# Substitutions in a nanobody designed against a RelE/ParE family toxin

A lone tyrosine was the only aromatic residue in the largely helical site considered here, on a type II toxin-antitoxin system RelE/ParE family toxin from Bacillota. All structures and binding outcomes below were computed, and none came from an assay.

Target sequence: MGYKVESTRLAGQDLDEILNYMVKELGSPSAAVDFVDEVDSCYARLAEMPEMYEPCRDIRLKALGYRRAVIKNYVMIYKVVQSISTVFILRFFYGGRDYEKLL

Starting nanobody (VHH): QVQLQESGGGLVQPGGSLRLSCAASGFLRSSEFWSWVRQAPGEGREWVSTILSDDDETYYADSVKGRFTIARDNVKNTLYLLMDSLKSDDTAVYYCARIASYNGSGLYWGQGTQVTVSS

A model of the two together, with the target as the first chain:
């Protein structure tokens, strides 16, 4: 399975906010580098196994085909579009947040 | 595509100095982080230093504070690490890394430059 992994503009903005928070507020550039490394590894796994992670539990999000992966203290929301062999990375949220209401 | 190439490593005696360079090519956006990361033989990667693209704010690992200086030249699109008072514990392959935030596209790594500190 050779899926493409594409990040949406909103996912890119979420990731940028997380990295800025780690560097500027937490004072931990090492955490930011580690986190991006984990995100890249997750993308590689999804390219091979796009349905590796669980569907979202929320009924509405599950009906939209949204899936979730946990990366450190964050949740990555993605969707698989089989017809074009592509995984779309939709959003990143802090895992302690009630993010399901934001989608 | 962004490509990163480190240079300036070498063999140096304890107490010596080196300047590492990382030349970046390709089309880059603002709001990025430039970092140095090192890896000693048989060990995991260790973050060394970061400079922010927007405001030149700098950060250092405790193990290198006061000895290493990170800087960048936006005209040449080059990142530097000035290393003073080198110790044997600084022996490692040094990688530059650049985090490009647009579209969340992630981390770019160089191929590394060896720094060896031995008497």

Residues were numbered sequentially along each chain, not by an antibody scheme. Every substitution was in the binder, and each mutant was made from, and compared with, the running best. At first this was the starting design, whose position on the target could not be modelled reliably.

## 1. Leucine 52 to asparagine

In silico, this mutant's affinity was on par with the running best. A polar amide replaced a hydrophobic side chain in CDR2, but neither design was placed well enough to assign contacts. Leucine was retained.

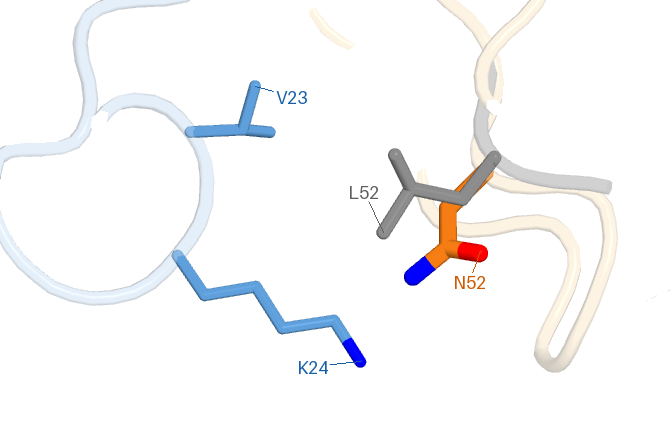
Leucine 52 to asparagine, with the old side chain in gray, the new one in orange, and target Val23 and Lys24 in blue. In every panel, a dashed line is a polar contact in that particular model; the text counts only contacts that most of the models share.

## 2. Phenylalanine 33 to valine

The affinity prediction was a decline from the running best. This CDR1 position lost its aromatic ring and perhaps some useful hydrophobic surface, although the binding geometry was too uncertain to show it.

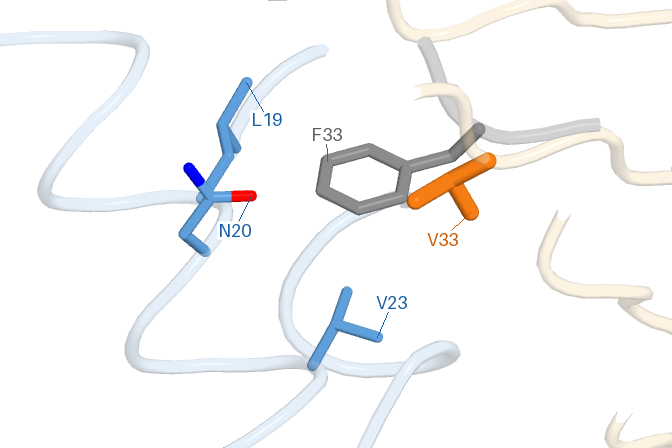
Phenylalanine 33 to valine, with target Leu19, Asn20 and Val23.

## 3. Serine 101 to glutamate

The mutant was expected to lose affinity for the target. A small hydroxyl side chain in CDR3 became longer and negatively charged. Either property could have been unfavorable, and there were no dependable contacts to distinguish them.

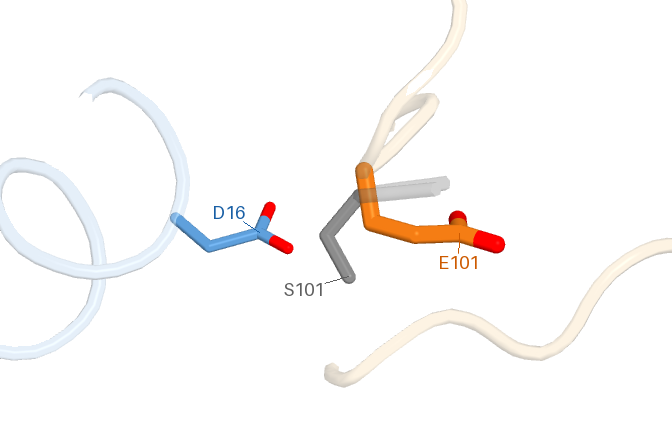
Serine 101 to glutamate, with target Asp16.

## 4. Serine 35 to aspartate

Computed affinity declined relative to the running best. The substitution put a charge at the end of CDR1, which would be costly if shielded from water. With no settled binding mode, the cause remained unknown.

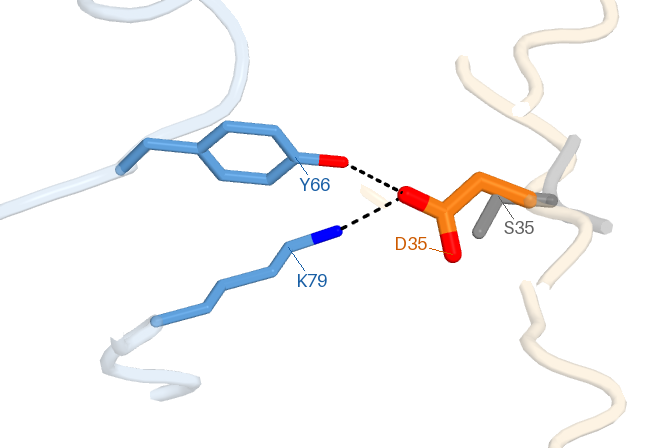
Serine 35 to aspartate, with target Tyr66 and Lys79 and the earlier binder superimposed on the mutant's pose.

## 5. Phenylalanine 33 to alanine

The prediction for alanine was a drop in affinity from the running best. Contacts again could not be assigned, but the result agreed with the valine mutant: a smaller hydrophobic residue did not stand in for the ring.

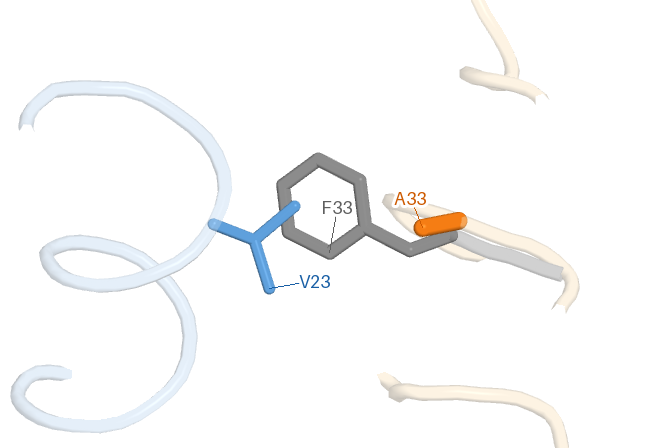
Phenylalanine 33 to alanine, with target Val23 and the earlier binder superimposed on the mutant's pose.

## 6. Phenylalanine 33 to serine

This mutant was predicted to lose affinity, and its placement remained uncertain. Valine, alanine and serine all removed bulk, suggesting that the size or aromatic character of binder Phe33 mattered. Phenylalanine stayed.

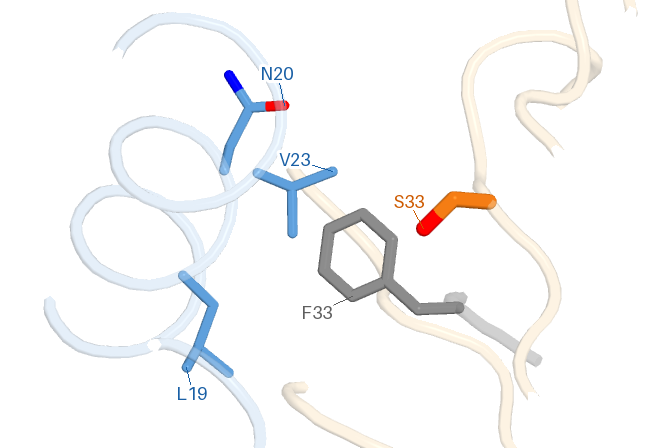
Phenylalanine 33 to serine, with target Leu19, Asn20 and Val23.

## 7. Glycine 106 to tryptophan

Modelled affinity was about level with the running best. Adding a large indole to CDR3 did not produce a well-defined complex, so no contacts could account for the result. The substitution was not kept.

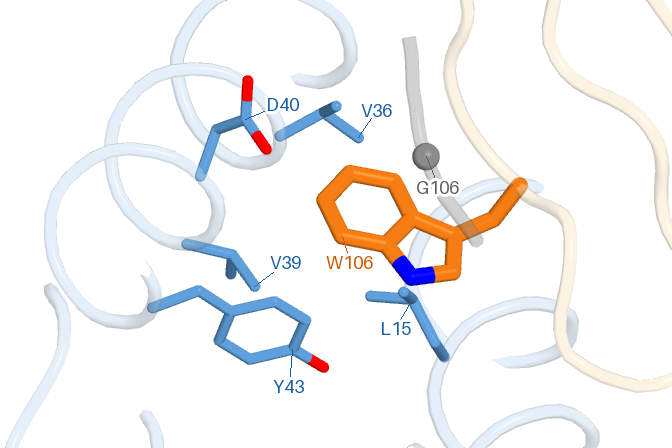
Glycine 106 to tryptophan, with target Leu15, Val36, Val39, Asp40 and Tyr43.

## 8. Tyrosine 59 to histidine

The affinity prediction showed no real departure from the running best. A smaller, more polar ring appeared to be tolerated in CDR2, although the interface was still unresolved.

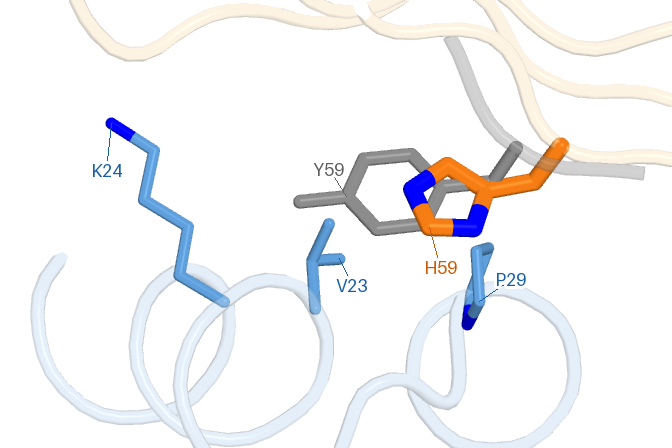
Tyrosine 59 to histidine, with target Val23, Lys24 and Pro29.

## 9. Tyrosine 59 to phenylalanine

The mutant was expected to keep roughly the affinity of the running best. Together with histidine, it suggested that the tyrosine hydroxyl mattered little in this poorly positioned binder. The starting design remained the running best.

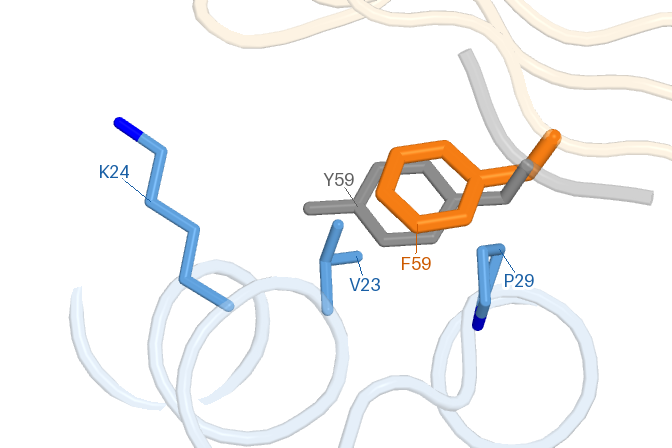
Tyrosine 59 to phenylalanine, with target Val23, Lys24 and Pro29.

## 10. Serine 101 to threonine

In silico, affinity improved over the running best. The complex was now modelled with confidence, and Thr101 in CDR3 lay against target Leu15 and Asp16, forming a hydrogen bond to the latter.

Threonine keeps serine's hydroxyl and adds a methyl group, which plausibly suited this pairing of nonpolar and acidic residues. Target Asp16 might also have repelled the glutamate tried earlier. The mutant became the running best.

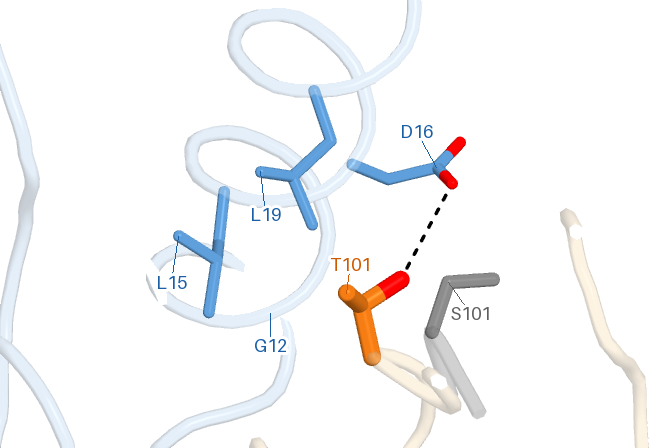
Serine 101 to threonine, with target Gly12, Leu15, Asp16 and Leu19.

## 11. Aspartate 55 to asparagine

The prediction was essentially unchanged affinity. Asp55 in CDR2 had only grazed target Lys24, and the neutral asparagine made no persistent contact. The charge apparently contributed little at this stage, and aspartate remained in place.

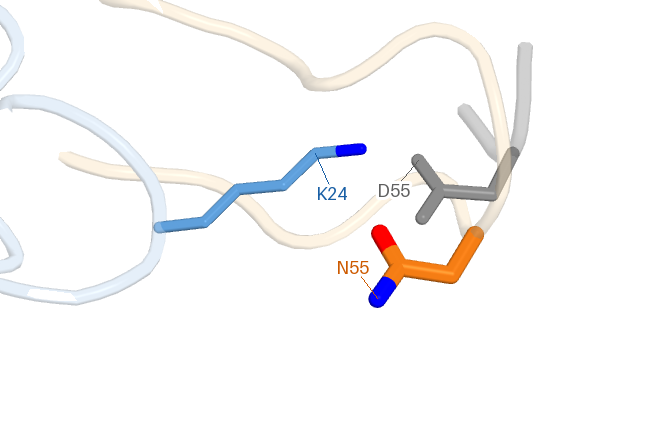
Aspartate 55 to asparagine, with target Lys24.

## 12. Glutamate 32 to phenylalanine, asparagine 103 to glycine and serine 105 to arginine

The triple mutant was predicted to gain affinity. In CDR1, Glu32 had made no lasting contact, whereas Phe32 rested on target Leu19 and Asn20, where a ring could cover exposed helix surface. In CDR3, position 103 had no consistent contact before or after. Ser105 had packed against target Tyr43, while Arg105 only brushed that residue and Asp40.

Elsewhere, binder Phe33 gained packing with target Val33, and the backbone of binder Gly106 formed a hydrogen bond to target Asp40. Binder Leu52 loosened from target Val23 and Lys24, as did binder Ile99 from target Val33. The gain could not be assigned to any one substitution, and all three were carried forward.

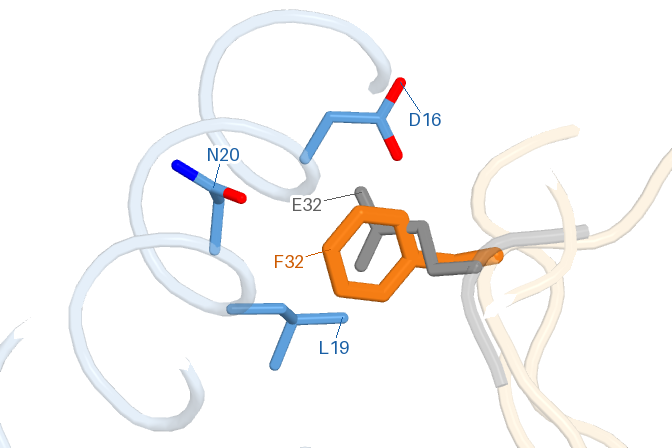
Glutamate 32 to phenylalanine, with target Asp16, Leu19 and Asn20.

## 13. Phenylalanine 33 to aspartate, leucine 52 to glutamine and leucine 107 to lysine

Computed affinity fell far below the running best, and the binder could no longer be placed reliably. Beforehand, Phe33 in CDR1 had covered target Val23, Ala32 and Val33, and Leu52 in CDR2 had lightly touched target Val23 and Lys24. Leu107 in CDR3 had lain against target Asp37, with a backbone hydrogen bond to target Asp40.

Making all three polar or charged probably disrupted hydrophobic packing, and any attraction between lysine and the target's acids did not compensate. The earlier losses at position 33 made it a suspect, but the effects were not separated. None was kept.

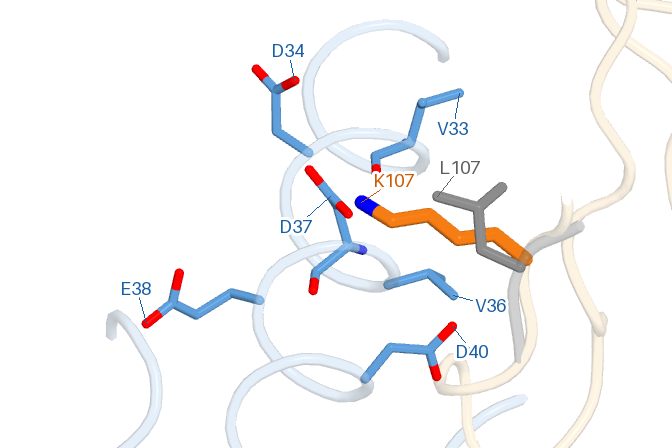
Leucine 107 to lysine, with the mutant superimposed on the earlier design's pose beside target Val33, Asp34, Val36, Asp37, Glu38 and Asp40.

## 14. Alanine 100 to valine

The affinity prediction was a large improvement over the running best. Neither residue at this CDR3 position made sustained contact with the target, so direct contacts did not explain it. New packing appeared elsewhere: binder Phe32 with target Asp16, binder Leu52 with target Val23, and binder Ile99 with target Val33.

Valine's beta-branched side chain restricts the backbone and may have steadied the loop in a shape that seated the binder better. The mutant became the running best.

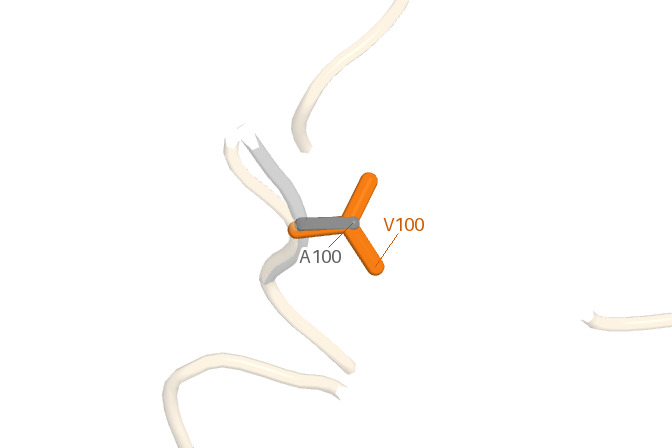
Alanine 100 to valine, with no target residue near enough to be drawn.

## 15. Glycine 103 to asparagine

This reversion was predicted to lose a great deal of affinity. Gly103 in CDR3 had skimmed target Ser7 and Tyr43, whereas asparagine held no stable contact. Binder Ile99, Thr101 and Leu107 also lost their packing with target Val36, Leu15 and Val33, respectively.

The mutant isolated one substitution from mutant 12 and showed that glycine mattered, at least alongside binder Val100. Glycine may have permitted a turn or close approach that asparagine hindered, and it was retained.

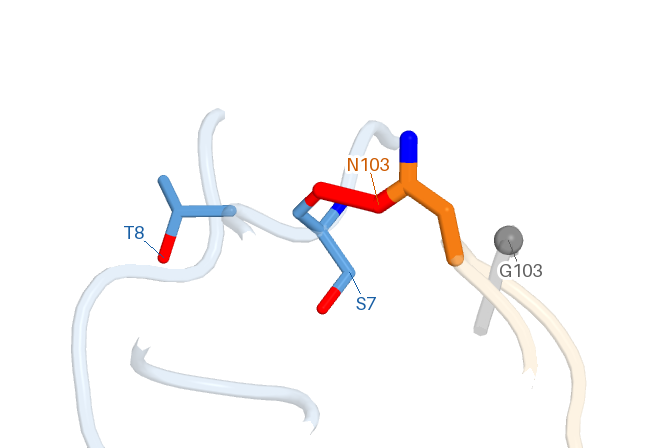
Glycine 103 to asparagine, with target Ser7 and Thr8.

## 16. Glutamate 57 to aspartate

Modelled affinity was on par with the running best. Both acids at this CDR2 position made only marginal contact with target Lys24, consistent with a peripheral role. Binder Leu52 lost its packing with target Val23 at no evident cost. Glutamate stayed.

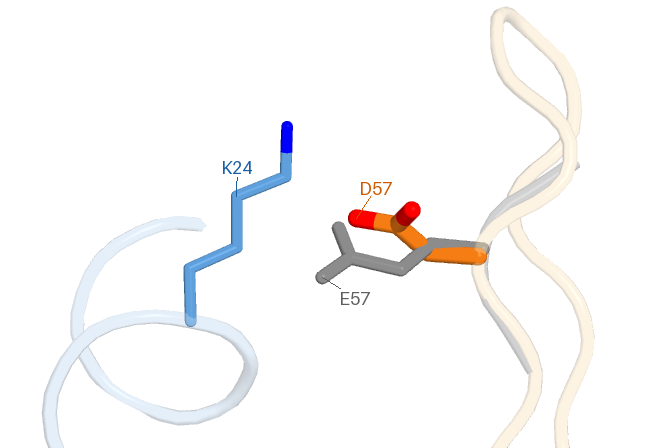
Glutamate 57 to aspartate, with target Lys24.

## 17. Glycine 106 to leucine

The prediction was an improvement in affinity over the running best. Gly106 in CDR3 had offered only a backbone hydrogen bond to target Asp40. Leucine preserved it and nestled among target Leu15, Val36, Val39, Asp40 and Tyr43. Binder Leu52 gained packing with target Lys24, while binder Ile99 and Leu107 lost theirs with target Val33.

Filling this mostly hydrophobic patch probably produced the gain, and leucine was kept. Tryptophan had brought no benefit here, perhaps because it was too bulky or because it was tried before the binder had a defined position.

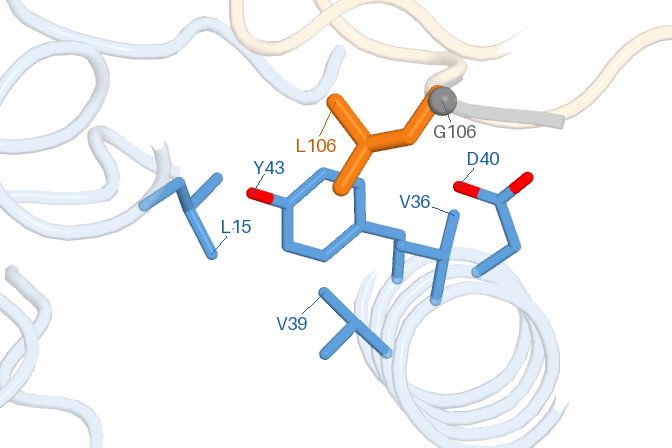
Glycine 106 to leucine, with target Leu15, Val36, Val39, Asp40 and Tyr43.

## The final design and what the predictions favored

Mutant 17 was the best overall, with a confidently modelled interface and predicted binding far better than that of the start. Its new residues were Phe32, Val100, Thr101, Gly103, Arg105 and Leu106.

Final sequence: QVQLQESGGGLVQPGGSLRLSCAASGFLRSSFFWSWVRQAPGEGREWVSTILSDDDETYYADSVKGRFTIARDNVKNTLYLLMDSLKSDDTAVYYCARIVTYGGRLLYWGQGTQVTVSS

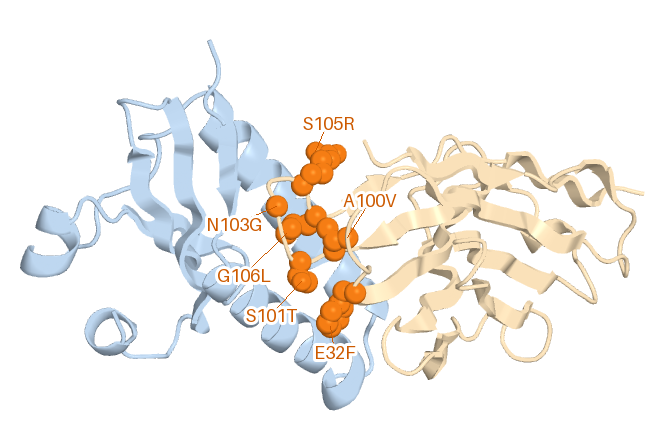
The final complex, with the target in pale blue, the binder in pale orange and side chains that differ from the start as orange spheres.

The predictions favored hydrophobic coverage of the target's helices, with hydrogen bonds to their aspartates. In CDR3, this meant threonine at 101 against target Leu15 and Asp16, leucine at 106 in the patch beside target Tyr43, and the backbones of 106 and 107 bonded to target Asp40. Binder Ile99 and Leu107 covered target Val36. In CDR1, aromatic rings at 32 and 33 covered the surfaces around target Leu19 and Val23.

Binder Trp47, Thr50 and Tyr59 met target Pro29, and binder Trp109 met target Val33. Binder Leu52 packed on target Val23 and Lys24, and binder Asp55 formed a salt bridge with that lysine. Single substitutions in CDR2, however, had changed little in earlier designs.

The predictions also strongly favored valine at binder position 100 and glycine at 103, probably for loop shape. They argued against smaller residues at 33, glutamate at 101, aspartate at 35, asparagine at 103, and making 33, 52 and 107 polar or charged together.